# Designing a Minibinder Against Thioredoxin

The target was thioredoxin: MAEVIHATKNDFDKLLADNAVVLVDFWATWCGPCRMVAPIMEQLAVKYAGRAVIAKVDVDEQNELAERFSVMSIPTVIVFKNGTAAAKSVGSRSFDNYCDMLDGALA

The starting binder was: SFEEFDELFADVEEFMRERDLDYEVFPRVLFRIARHLRRNGDEGFEELKAELREFMREHLDEEAFEENWEEIEELLDRFARLIREFLRRNR

In silico complex, binder last:
Amino acid sequence: MAEVIHATKNDFDKLLADNAVVLVDFWATWCGPCRMVAPIMEQLAVKYAGRAVIAKVDVDEQNELAERFSVMSIPTVIVFKNGTAAAKSVGSRSFDNYCDMLDGALA
Amino acid sequence: SFEEFDELFADVEEFMRERDLDYEVFPRVLFRIARHLRRNGDEGFEELKAELREFMREHLDEEAFEENWEEIEELLDRFARLIREFLRRNR
């Protein structure tokens, strides 16, 4: 079953180690634009099942992760390839734009 | 409530659209406010606002910034109030 993973500081490094491509959505509950991105993340998890992991990081609960990756606004989406940030998008973007980021990393 | 946050974000978007302001600046400013209040409460908040004023001055057209600062500050203060209420309920 393809699901969006809710990552924490305690499991984040393992998530990147176990999966070659991981898309991470940095968000918060008070952020209206972030809630508009949430259904897109669910769609991506289904589309990329078995090829990439789609994760979310709540910046209010996981402040250290937001700092570690220099997140300065939300929503921010970072695609990791082999544990290294390979693409970054700030602001809400379309499903197709996130697909382009994932496809680039998967290539 | 999340409706109050959604109303604020809609007002910010409309404010920026009506004045042709760079809408990418507000998300960065609001994020800094939320992070500051979570870490420090009200300690240092006035200093933060002074820093944010200079940040916005540098990233907006100077004339548009000076004409609109009072309205911008009201939006920032409204956001800060909502964040304080959010943090109180979730602690």

All structures here were modeled, so read every effect on binding as a prediction rather than a measurement.

## Polar edges and nonpolar contacts

The first variant changed the binder from D to S at position 6 and R to T at position 38, and was predicted to be severely damaging. Binder D6 had formed a salt bridge with target R35, whereas serine found no stable partner. Binder R38 had rested against target D60 and N63, but threonine only grazed D60. Losing either charge could have contributed. The starting binder remained the parent sequence, the design on which further swaps were made.

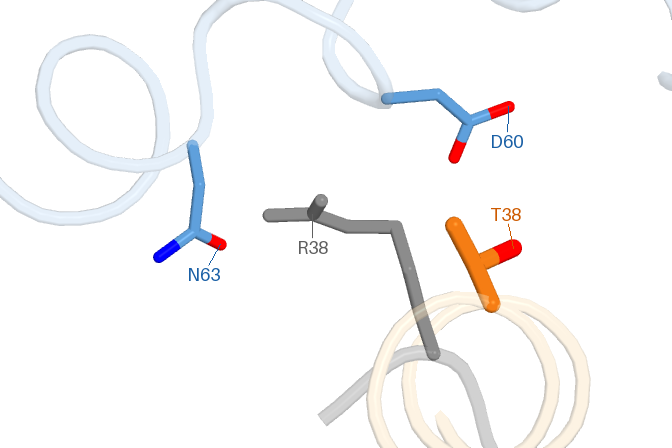
R to T at binder position 38, with the old side chain in gray, the new one in orange, and target D60 and N63 in blue. Throughout, dashed lines are the polar contacts of just the one model drawn; the text follows the consensus of the predictions, so the two can differ.

Swapping R to N at position 28, I to M at position 83 and F to N at position 86 was predicted to be damaging. Binder N28 gained a hydrogen bond to the backbone of target M72, and binder M83 still met target W30. Binder N86, however, only brushed that tryptophan, so lost aromatic contact may have outweighed the new bond.

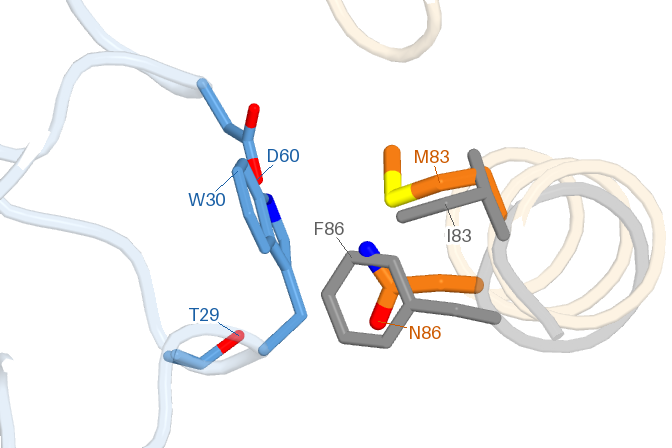
F to N at position 86 and I to M at position 83, near target T29, W30 and D60.

The next variant combined F to V at position 31, R to G at position 35 and I to W at position 83. Its predicted effect was severely damaging, and no reliable binding arrangement emerged. In the parent sequence, binder F31 had nestled among target V59, V71, M72, S73 and I74. Underfilling that largely nonpolar patch, loosening a helix with glycine and crowding target W30 were all possible causes.

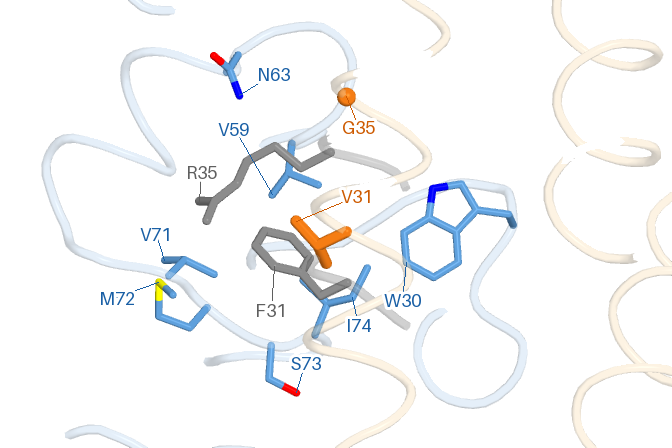
F to V at position 31 and R to G at position 35, with target residues including V59, N63 and V71 to I74.

On its own, R to K at position 38 was predicted to be tolerated, with essentially no change. Lysine kept the positive charge and the contact with target D60 but gave up target N63, which suggested that the latter contact was dispensable. The swap was not carried forward.

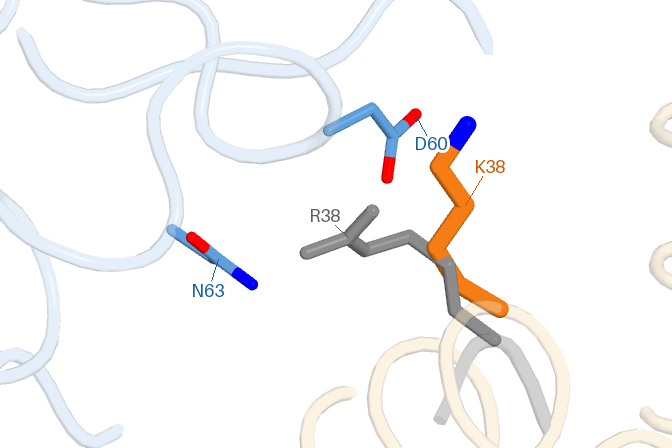
R to K at position 38, beside target D60 and N63.

Changing R to V at position 28, F to L at position 31 and R to S at position 39 was damaging in the prediction. Binder position 28 stayed at the fringe of the interface. Binder L31 reached target W30 but lost target V59 and V71, and binder S39 could not keep the salt bridge to target E67. Either loss might have mattered.

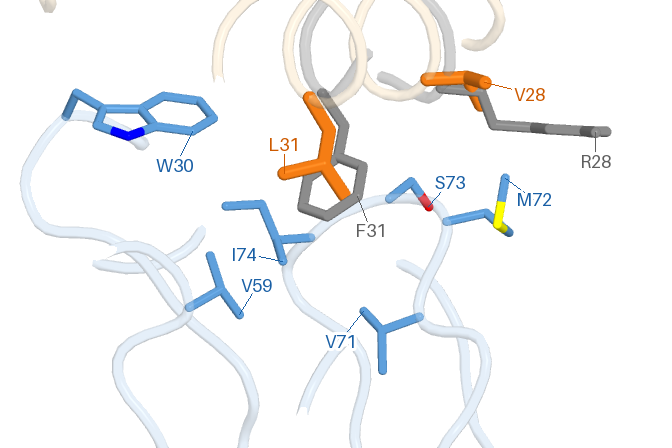
F to L at position 31 and R to V at position 28, with target W30, V59 and V71 to I74.

## Around target W30 and its neighbors

D to E at position 6 was predicted to be damaging. The salt bridge to target R35 survived, while binder F9 gained contact with target G32 and binder F2 lost target W30. These shifts did not clearly explain why the longer acid fared worse.

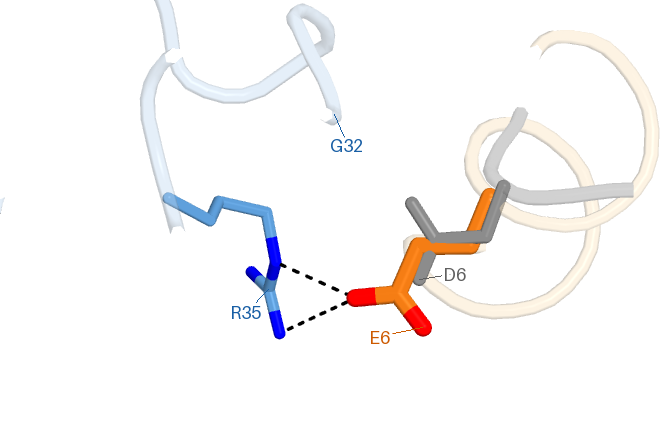
D to E at position 6, near target G32 and R35.

For F to Y at position 9, the predicted effect was advantageous, and this variant became the parent sequence. Both rings lay against target W30, C31 and P33, a surface suited to a flat aromatic side chain. The hydroxyl made no evident new bond to the target, so the contacts left the gain unexplained. Binder F2 again lost target W30, suggesting that this contact was not essential.

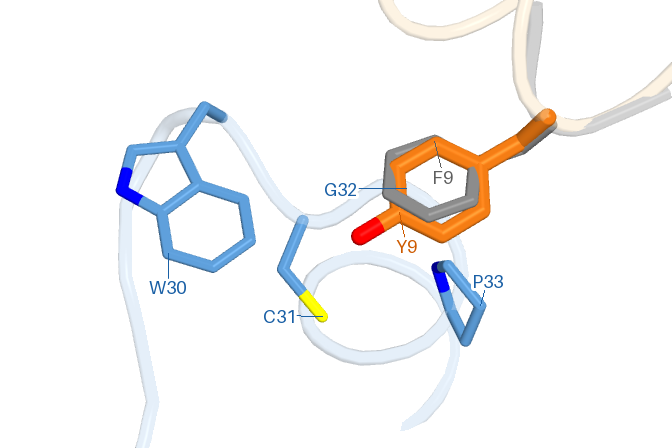
F to Y at position 9, with target W30, C31, G32 and P33.

Together, F to K at position 5, A to I at position 34 and I to L at position 83 were predicted to be severely damaging. The binder could not be placed with confidence. All three original residues had touched target W30, each from a different helix, so added charge or altered shape may have disrupted the nonpolar pocket they formed.

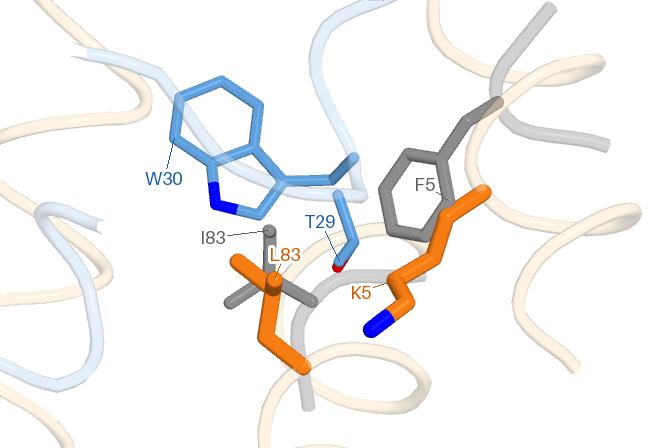
F to K at position 5 and I to L at position 83, near target T29 and W30.

Another variant carried F to D at position 5, F to E at position 79 and I to W at position 83. It too was predicted to be severely damaging and gave no dependable complex. Two rings that had lined the pocket for target W30 became acids, which are costly to bury, and the added tryptophan may have competed for space.

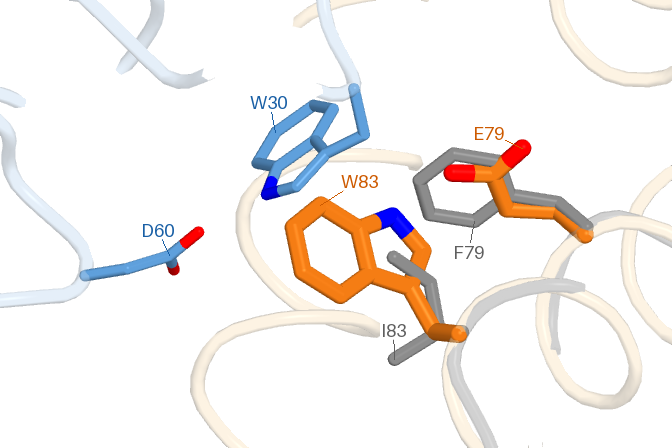
I to W at position 83 and F to E at position 79, laid onto the parent sequence's pose near target W30 and D60.

F to I at position 79 was predicted to be tolerated, leaving matters about even, and was not kept. Isoleucine made no lasting contact with target W30, but binder L30 now met that ring and perhaps compensated.

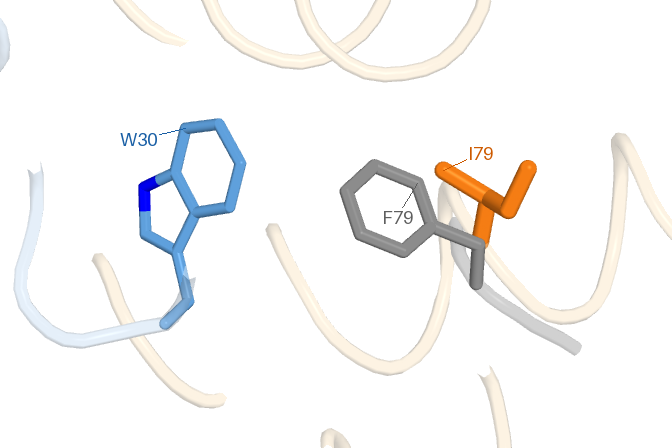
F to I at position 79, beside target W30.

## The patch formed by target V59 and V71 to I74

The single swap of F to G at position 31 was predicted to be severely damaging, with no trustworthy bound structure. It removed the ring that had spanned target V59 and V71 to I74. That ring appeared to be an anchor, although glycine could also have destabilized the binder's second helix.

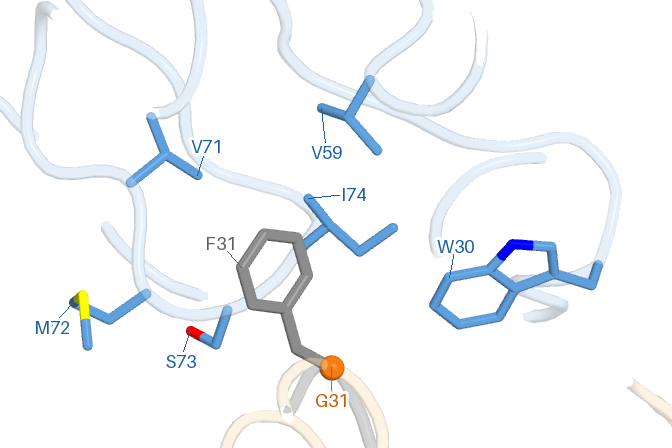
F to G at position 31, laid onto the parent sequence's pose with target W30, V59 and V71 to I74.

Combining F to Y at position 31, R to K at position 38 and I to M at position 83 was predicted to be advantageous, and all three entered the parent sequence. Binder Y31 covered the same patch as phenylalanine, the lysine stayed against target D60 without arginine's hydrogen bond to its backbone, and the methionine still met target W30. Binder R35 also gained a salt bridge to target E67. Lysine alone had been neutral earlier, but no single swap could be credited.

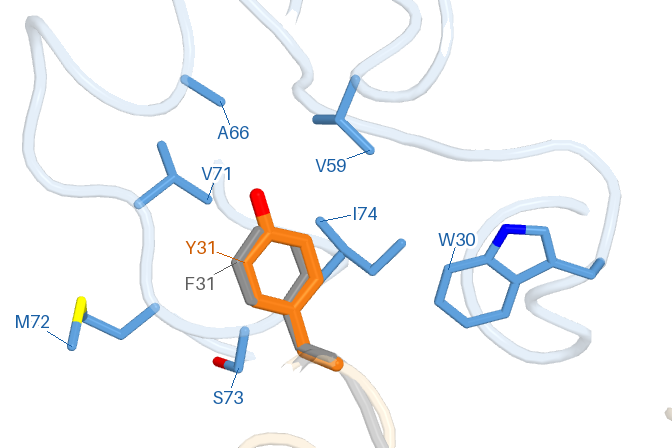
F to Y at position 31, among target W30, V59, A66 and V71 to I74.

Pairing F to W at position 2 with Y to H at position 31 had a severely damaging predicted effect. Binder W2 still touched target T29, but a backbone hydrogen bond with target R35 disappeared. Binder H31 hydrogen-bonded to the backbone of target M72 and reached target W30, yet lost target V59, V71 and I74. As with leucine, incomplete coverage of the patch was a plausible cause.

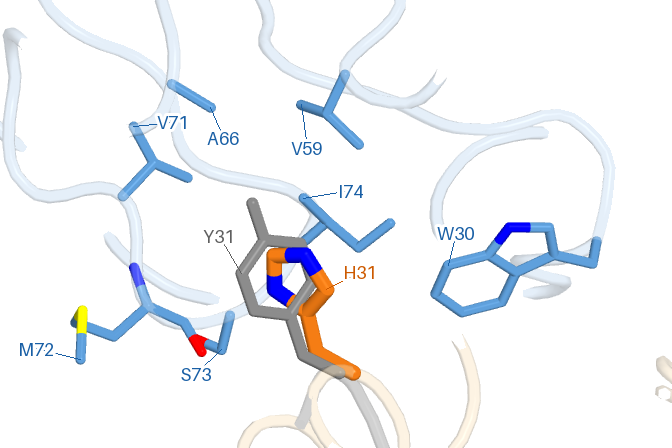
Y to H at position 31, among target W30, V59, A66 and V71 to I74.

## The surfaces near target D60, T29 and S73

A variant with P to V at position 27, K to M at position 38 and F to L at position 79 was predicted to be damaging. Valine, like proline, only skimmed target S73 and I74, and methionine met target D60 without a complementary charge. Binder L79 and F86 both lacked the former contact with target W30. Binder R35 moved to target V59 and D60, and target E67 lost its salt bridges to binder R35 and R39. The cost could not be traced to one swap.

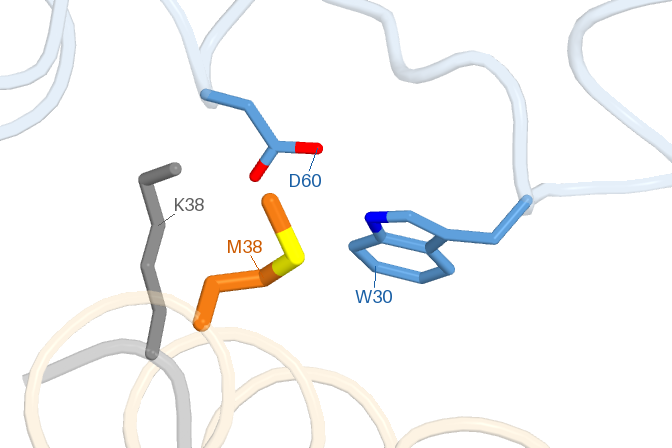
K to M at position 38, near target W30 and D60.

Swapping F to L at position 2, L to F at position 8 and F to Y at position 86 was predicted to be advantageous, giving a new parent sequence. Binder L2 kept contact with target T29, binder Y86 kept target W30, and position 8 remained off the interface. Binder R35 gained a hydrogen bond to target N63, so the benefit may have been indirect.

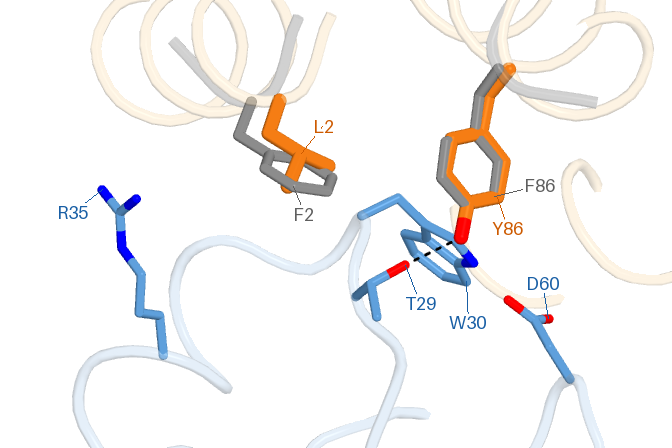
F to L at position 2 and F to Y at position 86, with target T29, W30, R35 and D60.

By itself, A to I at position 34 was severely damaging in the prediction. Isoleucine still touched target W30, but binder R35 lost its bonds to target N63 and E67. New salt bridges, from binder E24 to target R93 and binder K38 to target D60, did not compensate. The larger, branched side chain probably shifted how the binder sat.

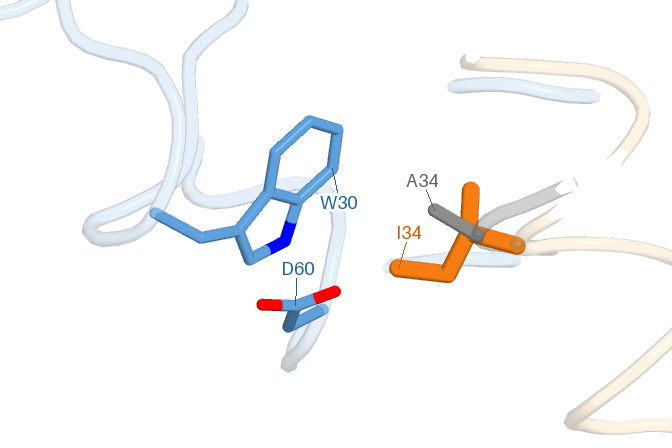
A to I at position 34, beside target W30 and D60.

P to S at position 27 with H to N at position 59 was predicted to be advantageous, and both swaps were kept. Binder position 27 still only grazed target S73 and I74, and binder position 59 had no stable target contact before or after. Binder R28 now lay against target M72, and binder Y86 against target T29. Removing proline may have relaxed the second helix, though neither swap was tested alone.

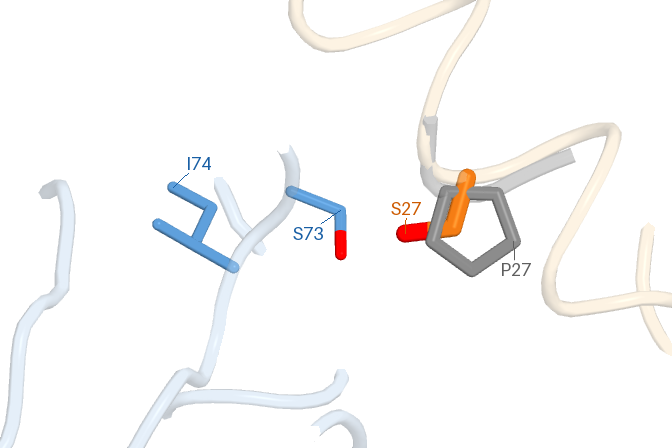
P to S at position 27, near target S73 and I74.

## The whole interface

That last variant was the best overall, predicted to be far better than the starting binder: SLEEFDEFYADVEEFMRERDLDYEVFSRVLYRIARHLKRNGDEGFEELKAELREFMRENLDEEAFEENWEEIEELLDRFARLMREYLRRNR

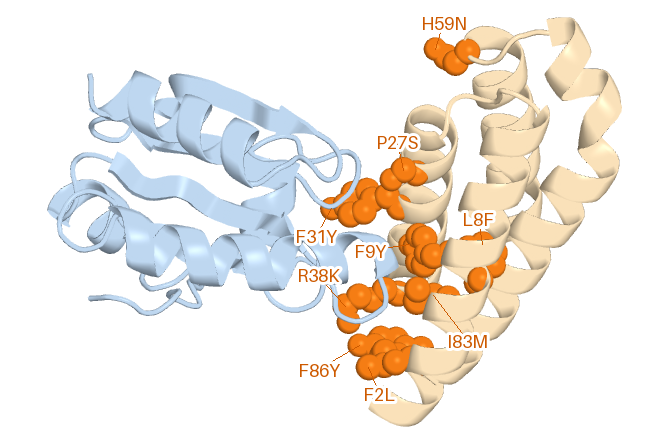
The final complex, with thioredoxin in pale blue, the binder in pale orange and side chains changed from the start as orange spheres.

The predictions favored a binder built around two largely nonpolar sites. Target W30 was enclosed by binder F5, Y9, A34, F79, M83 and Y86, with tyrosine preferred over phenylalanine at position 9, small alanine strongly preferred over isoleucine at 34, and some latitude at 79. The patch of target V59 and V71 to I74 called for a large aromatic side chain, F or Y, at binder position 31.

Around these sites, the predictions favored complementary charges: aspartate rather than glutamate at binder position 6 for target R35, lysine or arginine at 38 for target D60, and arginines at 35 and 39 for target E67 and N63. They disfavored variants that put charged or small polar residues in the tryptophan pocket, added bulk at position 34, shrank position 31 or removed the surrounding charges, though several of these lessons came only from combined swaps.